The target was a bacterial nucleotide-diphospho-sugar transferase domain-containing protein.

Target sequence: MRVALCTSISPGCAAFASATTPSKLAYCLRHGYSLLLVNRPYEDAAYQGLSDLLRALDDYDIVWSLDADCLITGIHAIHELPGLGPHVTICCETISQSSPINCGSVVWQSTERSRRLLQEMYDAEPEWRRMPHITQSWLADRLPQLQRDSTITLLPPKAFNSTVWNHSGGGSHWEPGDLVYHPCGIVPHELRAEALRELAATLEATP

Starting nanobody, numbered sequentially along the chain: DVQLVESGGGLVQPGGSLRLSCAASESDFRLYIRAWYRQGPGEQRELVAVILPSGKADYADSVKGRFTISRDNAKNMVYLLMSNLRPEDTAVYYCNRYKSEPWGQGTQVTVSS

Computed backbone of the complex, before any changes:
């Protein structure tokens, strides 16, 4: 089984990527995965990142896309994660009124249905460009249909997209042992980058 | 179960100072981002200050230069030193992880002329 981890880095995210890339490299070396890092300083990483994923699905059985501000903090192999769907697996966003899903960490199986969804997202750029959360909003609008036909499978946030939030009922905040630390929503960006650097350093110091 | 106990509130005159304390009964306290929030009458809860495990902090514009957040990781404590208090600082103050539930009962701060 050929697995790749893919991160597209947009302008303004360099500090995040600097903090998280060592964890992604170490994780890929541990499991024999490929690491695909694409720095896009002069292009729209959200738009061109869809093309990067389409290309990766030609070469890999599974592509795990991670945003620049996602830190890998656990050791569990993503291809063995319980509950992965047959096509696309995303973690739900449990309380947010702005989105039922969080696309910062997504598992793509290399199937015709996954490629079709990515191609539709790529072709829909004029539509999602105007949305508050761009491609994530576009997917959220179509989520009921995509779940009904099993194109998208949802897992709890702590499966592979733990956040800094802890909602009533729990289930989203990062804890030691979780696979991914994704401090989305921390502002200003300097504070988020420092939070990433601090946790990465703490985990690297632990044998 | 996380238990959060805020204390140190009270009645104070404008220009006065208070120090709020928060005890958290949580394992791994030292790994989490901590924050103080406040909620005035009829208002939504708003972030006041946030502090990283290392002690690096950030503040809402309305309190910059007047409030100081700090933490003691060995004692599982978070503090908010409030100086030069104004009537608009009147609120119930809560501590928690960043953007997290559940909430404690909070501690009332009243700044009254």
């Amino acid at each position: 089984m050929r697995v790749a981890l893919c991160t597209s880095i947009s302008p303004g995210c360099a500090a995040f990527a600097s903090a998280t890339t060592p964890s992604k490299l170490a994780y890929c070396l541990r499991h024999g995965y490929s690491l695909l890092l694409v720095n896009r300083p002069y292009e729209d990483a959200a738009y061109q990142g869809l093309s990067d994923l389409l290309r990766a699905l030609d070469d890999y059985d599974i592509v795990w896309s991670l945003d620049a501000d996602c830190l890998i903090t656990g050791i569990h192999a993503i291809h063995e994660l319980p509950g992965l769907g047959p096509h696309v697996t995303i973690c739900c966003e449990t309380i947010s009124q702005s989105s039922p899903i969080n696309c910062g960490s997504v598992v793509w199986q290399s199937t015709e249905r996954s490629r079709r969804l990515l191609q539709e997202m790529y072709d829909a750029e004029p539509e999602w460009r105007r949305m508050p959360h761009i491609t994530q909003s576009w997917l959220a609008d179509r989520l009921p249909q995509l779940q009904r036909d099993s194109t998208i499978t949802l897992l709890p946030p702590k499966a592979f997209n733990s956040t800094v939030w802890n909602h009533s009922g729990g289930g989203s905040h990062w804890e030691p042992g979780d696979l991914v630390y994704h401090p989305c929503g921390i502002v200003p960006h300097e504070l988020r980058a420092e939070a990433l650097r601090e946790l990465a350093a703490t985990l690297e110091a632990t044998p | 179960d996380v238990q959060l106990v805020e204390s140190g509130g009270g009645l104070v005159q404008p220009g006065g100072s208070l120090r709020l304390s928060c005890a958290a009964s949580e394992s791994d306290f030292r790994l989490y981002i901590r924050a103080w929030y406040r909620q005035g009458p009829g208002e939504q809860r708003e972030l006041v200050a946030v502090i990283l495990p290392s002690g690096k902090a950030d503040y809402a514009d309305s309190v910059k230069g007047r409030f100081t957040i700090s933490r003691d990781n060995a004692k599982n404590m978070v503090y908010l030193l409030m100086s030069n208090l104004r009537p608009e600082d009147t609120a119930v103050y809560y501590c928690n992880r960043y953007k997290s539930e559940p909430w404690g009962q909070g501690t009332q701060v009243t700044v009254s002329s």

All structures and binding outcomes described here were computational predictions, and none was measured.

## Design 1: Tyr32→Trp

The predicted effect of Tyr32→Trp in the binder's CDR1 was strongly negative. Tyr32 had rested against target Trp174, and the variant yielded no reliable binding pose. The larger indole may not have fitted beside this target loop. The starting sequence remained the working design.

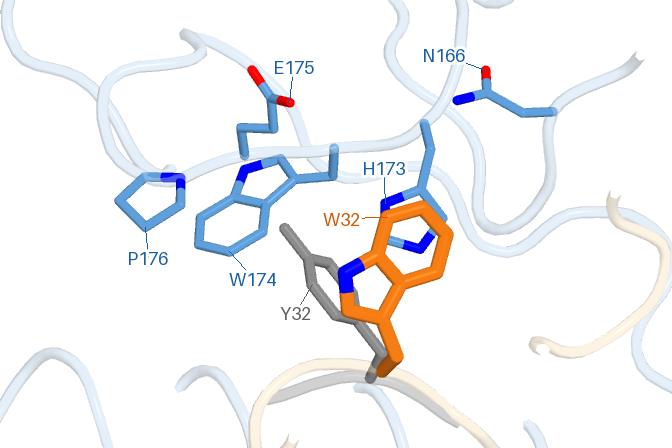
Tyr32→Trp near target His173, Trp174, Glu175 and Pro176, with the old side chain gray, the new one orange and target residues blue. Throughout, dashed lines are the polar contacts of just the one model drawn; some don't hold up in repeat predictions, and the text doesn't count them.

## Design 2: Tyr32→Trp/Ser54→His

With Tyr32→Trp/Ser54→His, computed binding went down sharply. Ser54 in CDR2 had hydrogen-bonded to target Glu198 through its backbone and side chain, but the variant could not be placed with confidence. Since Trp32 alone had caused a large loss, the effect of His54 remained unknown.

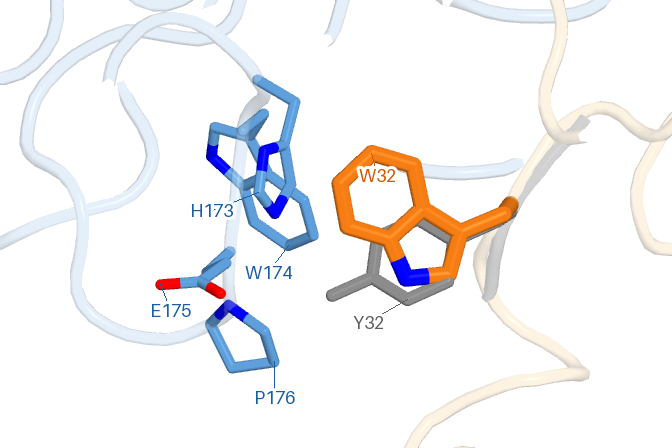
Tyr32→Trp, overlaid on the earlier pose, beside target His173, Trp174, Glu175 and Pro176.

## Design 3: Leu52→His/Lys99→Met

Leu52→His/Lys99→Met gave a much poorer predicted binder. Leu52 in CDR2 had packed against the target helix at Leu191, Glu194, Ala195 and Glu198, and Lys99 in CDR3 against target Trp165. No dependable complex emerged. A polar ring may have suited the helix less than leucine, although either substitution could have been responsible.

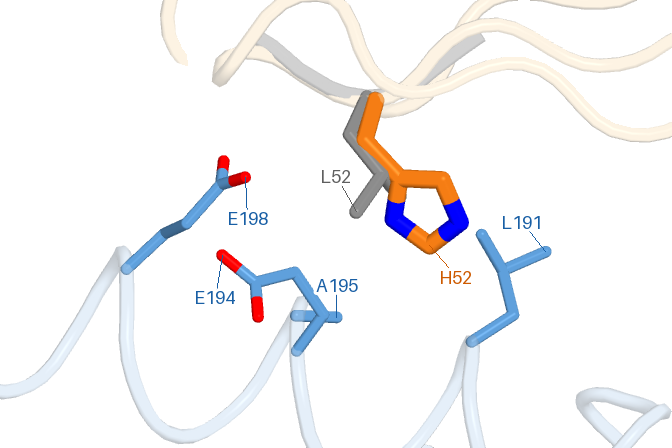
Leu52→His, overlaid on the earlier pose, with target Leu191, Glu194, Ala195 and Glu198.

## Design 4: Arg97→His

Arg97→His in CDR3 left computed binding essentially unchanged. Histidine preserved the hydrogen bond to target His173 and also packed against it. Elsewhere, binder Tyr32 gained contact with target His173, and binder Ser100 with target Trp165. The retained bond may explain the tolerance, but the substitution was not carried forward.

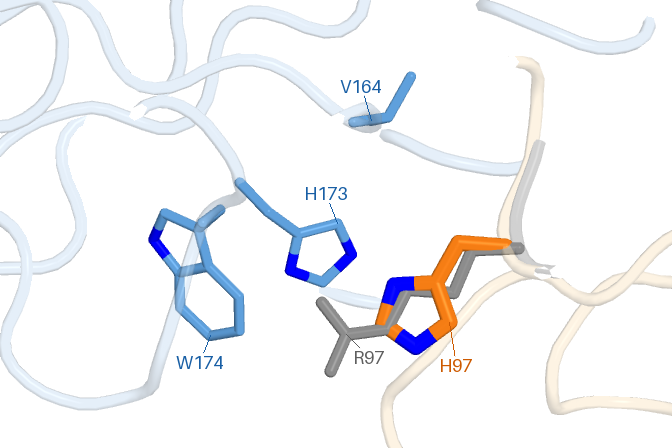
Arg97→His with target Val164, His173 and Trp174.

## Design 5: Asp28→Asn

Asp28→Asn in CDR1 was computed to be favorable and entered the working design. Both side chains lay against target Pro176, so the contacts did not explain the gain. Removing a negative charge near the loop bearing target Glu175 was one possible cause.

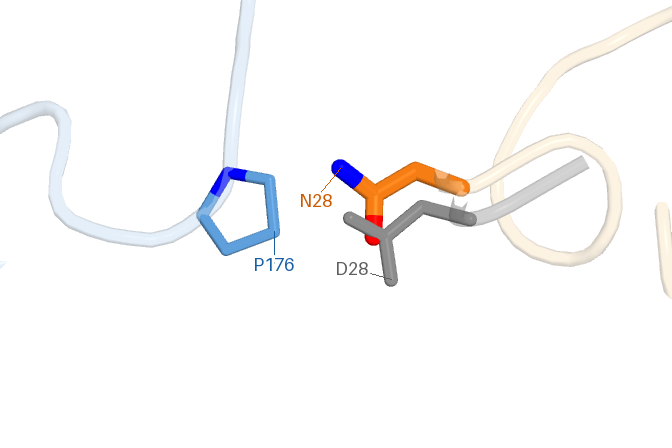
Asp28→Asn beside target Pro176.

## Design 6: Tyr32→Ser/Val50→Phe

Computed binding went up greatly with Tyr32→Ser/Val50→Phe, and both substitutions were kept. Tyr32 had only grazed target residues 173–176 in the working design, and serine made no consistent contact. In CDR2, Val50 had touched target Leu191, whereas phenylalanine also reached target Ile186 and Pro188. Binder Ile33 gained contact with target Val164, while binder Leu52 lost target Leu191. Fuller coverage of this hydrophobic patch plausibly helped, though neither substitution was tested alone.

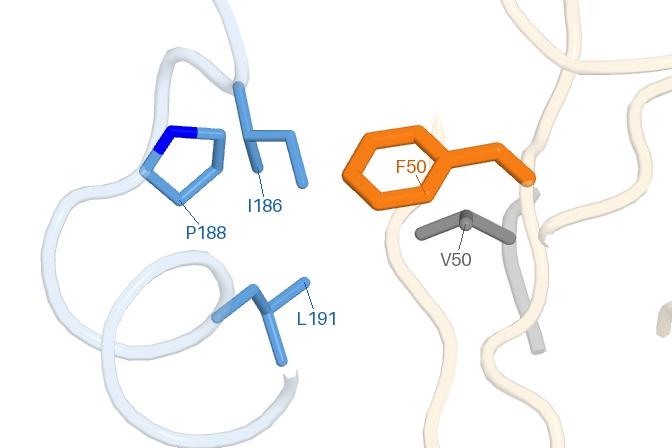
Val50→Phe with target Ile186, Pro188 and Leu191.

## Design 7: Arg97→Thr

Arg97→Thr was expected to make a far weaker binder. Arginine had hydrogen-bonded to and packed against target His173, and no credible pose was found with threonine. Its short, branched side chain probably could not span that distance.

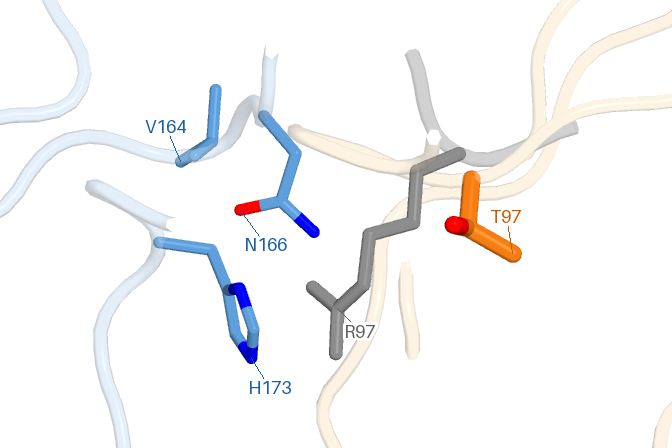
Arg97→Thr, overlaid on the earlier pose, near target Val164, Asn166 and His173.

## Design 8: Arg97→Gln/Glu101→Ile

Arg97→Gln/Glu101→Ile was computed to be highly unfavorable. Arg97 had engaged target His173, and Glu101, also in CDR3, had formed a backbone-to-backbone hydrogen bond with target Asn166. The variant's placement was too uncertain to show which interaction suffered.

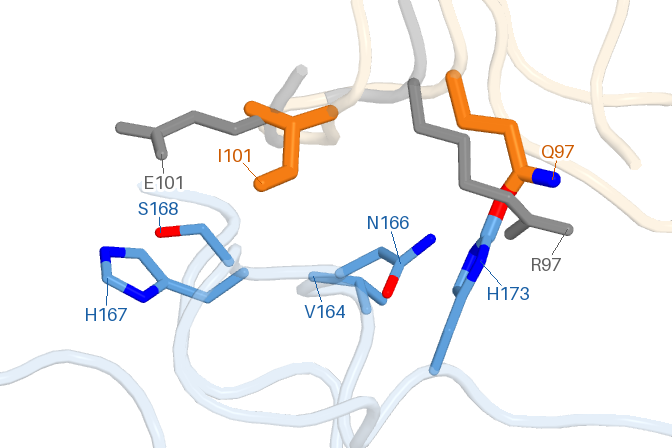
Arg97→Gln/Glu101→Ile with target Val164, Asn166, His167, Ser168 and His173.

## Design 9: Ser54→Arg/Glu101→Asn

Ser54→Arg/Glu101→Asn produced a better predicted binder, which became the working design. Arg54 gave up serine's side-chain hydrogen bond to target Glu198, kept the backbone bond and packing there, and added a hydrogen bond to target Thr202. Asn101 lost the backbone bond to target Asn166 and had no persistent contact. A long, positive side chain may have suited the acidic helix face, but the two effects were not separated.

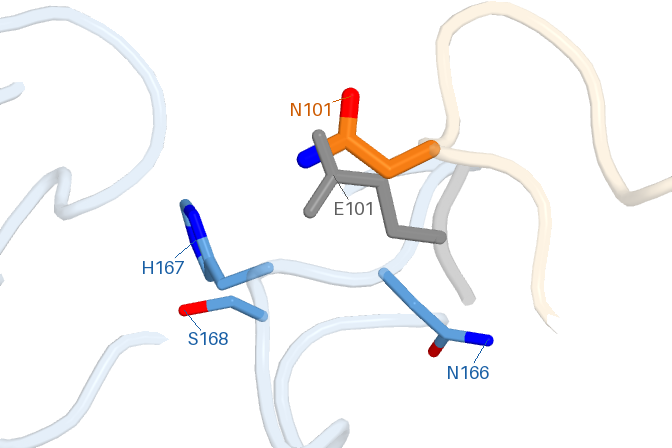
Glu101→Asn near target Asn166, His167 and Ser168.

## Design 10: Leu52→Tyr

Leu52→Tyr had a large negative predicted effect. Leucine had sat against target Glu194, Ala195 and Glu198, and the tyrosine variant had no well-defined binding mode. The rigid ring was probably too bulky to lie so close to the helix.

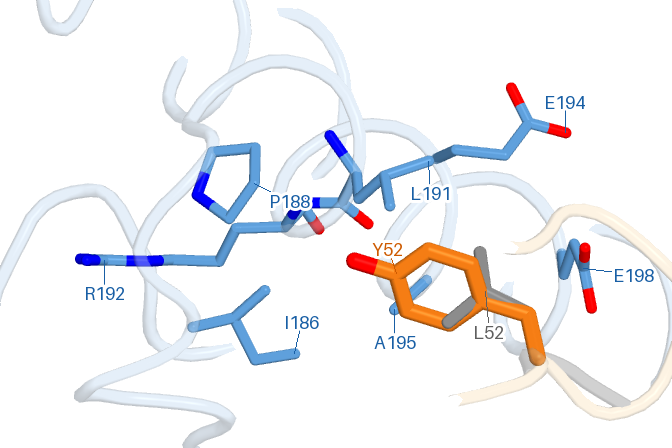
Leu52→Tyr, overlaid on the earlier pose, with target residues including Leu191, Glu194, Ala195 and Glu198.

## Design 11: Lys56→Tyr/Arg97→Gln

After Lys56→Tyr/Arg97→Gln, computed binding went down steeply. Lys56 in CDR2 had formed a salt bridge with target Glu194, which neutral tyrosine could not reproduce, and Arg97 had bonded to target His173. No trustworthy pose resulted. Gln97 was shared with Design 8, so the loss could not be assigned to the salt bridge.

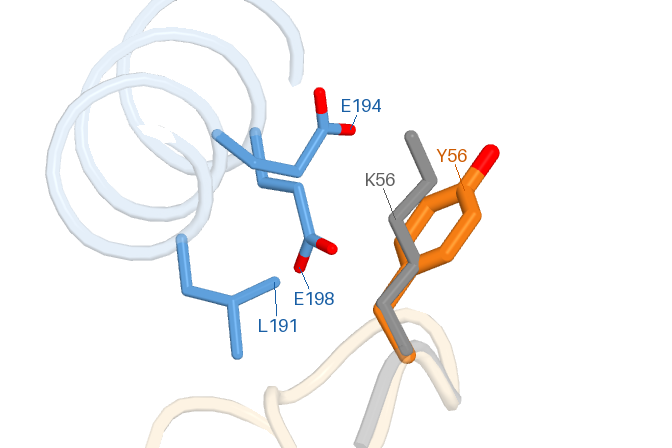
Lys56→Tyr, overlaid on the earlier pose, beside target Leu191, Glu194 and Glu198.

## Design 12: Arg54→Tyr/Lys99→Trp

The Arg54→Tyr/Lys99→Trp variant was a far poorer predicted binder. Arg54 had contacted target Glu198 and Thr202, and Lys99 had lain against target Trp165. The new contacts could not be modelled reliably. Each substitution exchanged a flexible, positive side chain for a bulky aromatic one, and either might have disrupted the fit.

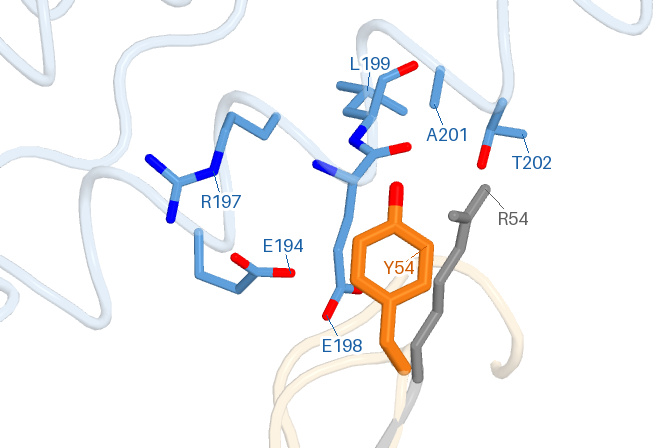
Arg54→Tyr, overlaid on the earlier pose, with target residues including Glu198, Ala201 and Thr202.

## Design 13: Leu52→Met

Leu52→Met was computed to be strongly unfavorable. Methionine still touched target Ala195 but lost leucine's packing against target Glu194 and Glu198, and binder Asp58 lost contact with target Pro188. This suggested that the site needed leucine's branched shape as well as its hydrophobicity.

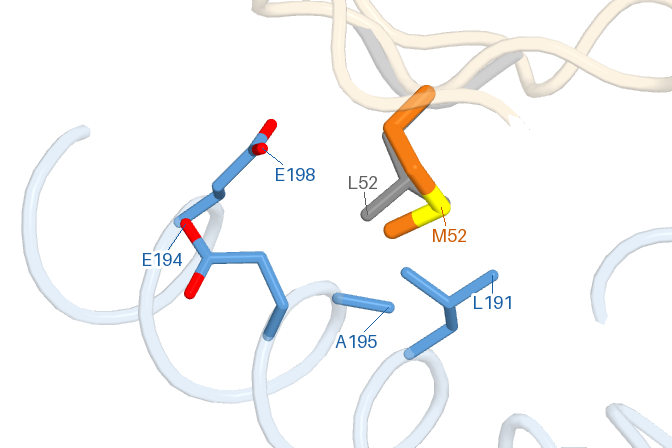
Leu52→Met with target Leu191, Glu194, Ala195 and Glu198.

## Design 14: Arg54→Ser/Arg97→Leu

Arg54→Ser/Arg97→Leu was expected to give a weaker binder. Ser54 regained its side-chain hydrogen bond to target Glu198 but lacked the bond to target Thr202. Leu97 packed against target Asn166 and His173 without arginine's hydrogen bond. In CDR1, Asn28 bonded to the backbone of target Trp174, and Leu31 shifted there from target Pro176. These new contacts may have partly offset the losses, which could have arisen at either position.

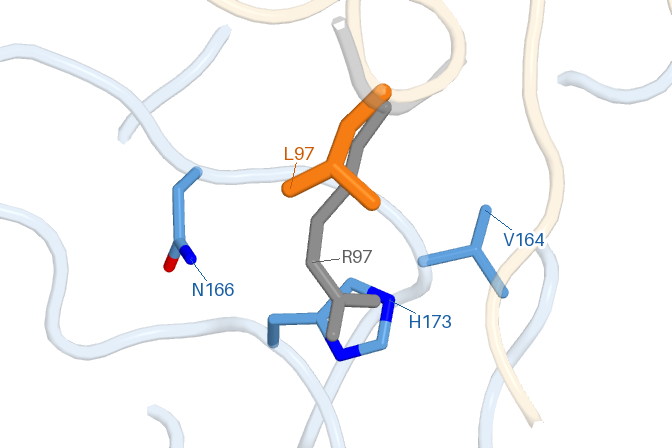
Arg97→Leu with target Val164, Asn166 and His173.

## Design 15: Arg30→Leu/Tyr98→Arg

For Arg30→Leu/Tyr98→Arg, the predicted effect was severely negative. Arg30 in CDR1 had made no lasting target contact, whereas Tyr98 in CDR3 had packed against target Ile186 and hydrogen-bonded to the backbone of target Gly185. No convincing complex was obtained. Placing a charge beside this hydrophobic loop segment seemed the likelier cause, although that substitution was not isolated.

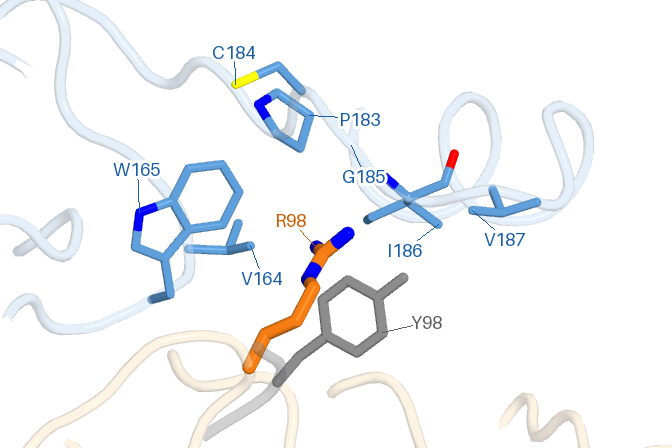
Tyr98→Arg, overlaid on the earlier pose, with target residues including Val164, Gly185 and Ile186.

## Design 16: Arg54→Lys

The predicted effect of Arg54→Lys was roughly neutral, and the working design kept arginine. Lysine maintained the backbone hydrogen bond and packing with target Glu198 but did not bond to target Thr202, suggesting that this last interaction was dispensable.

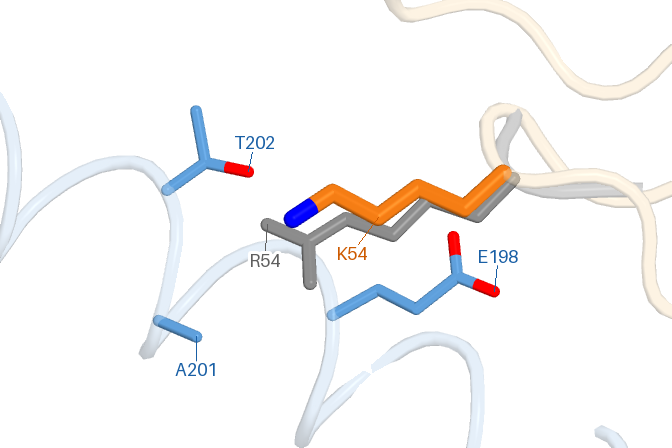
Arg54→Lys with target Glu198, Ala201 and Thr202.

## Final design and target preferences

Design 9 was the best overall, carrying Asp28→Asn/Tyr32→Ser/Val50→Phe/Ser54→Arg/Glu101→Asn. It was a far better predicted binder than the starting nanobody, and its interface was modelled with confidence.

Final sequence: DVQLVESGGGLVQPGGSLRLSCAASESNFRLSIRAWYRQGPGEQRELVAFILPRGKADYADSVKGRFTISRDNAKNMVYLLMSNLRPEDTAVYYCNRYKSNPWGQGTQVTVSS

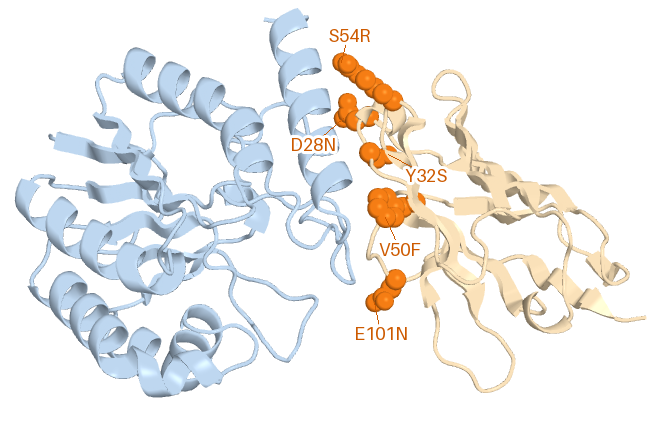
The final complex, with the target pale blue, the binder pale orange and side chains that differ from the start as orange spheres.

The predictions favored a CDR2 that combined hydrophobic packing with positive charge. Phe50 covered target Ile186 and Leu191, Asp58 touched target Pro188 and Leu191, and Leu52 fitted the helix around target Ala195. Lys56 paired with target Glu194, while arginine or lysine at binder position 54 lay against target Glu198.

In CDR3, the favored designs had arginine or histidine at position 97, hydrogen-bonded to target His173. They also retained Tyr98 against target Gly185 and Ile186, Lys99 against target Trp165, and Ser100 bonded to the backbone of target Asn166. In CDR1, they placed neutral Asn28 and hydrophobic Leu31 against target Pro176, and Ile33 against target Val164.

The predictions argued against tryptophan at binder position 32, tyrosine or methionine at 52, and threonine at 97. Replacing Lys56, Tyr98 or Lys99, or putting glutamine or leucine at 97, also accompanied losses in computed binding, although that evidence came only from paired substitutions.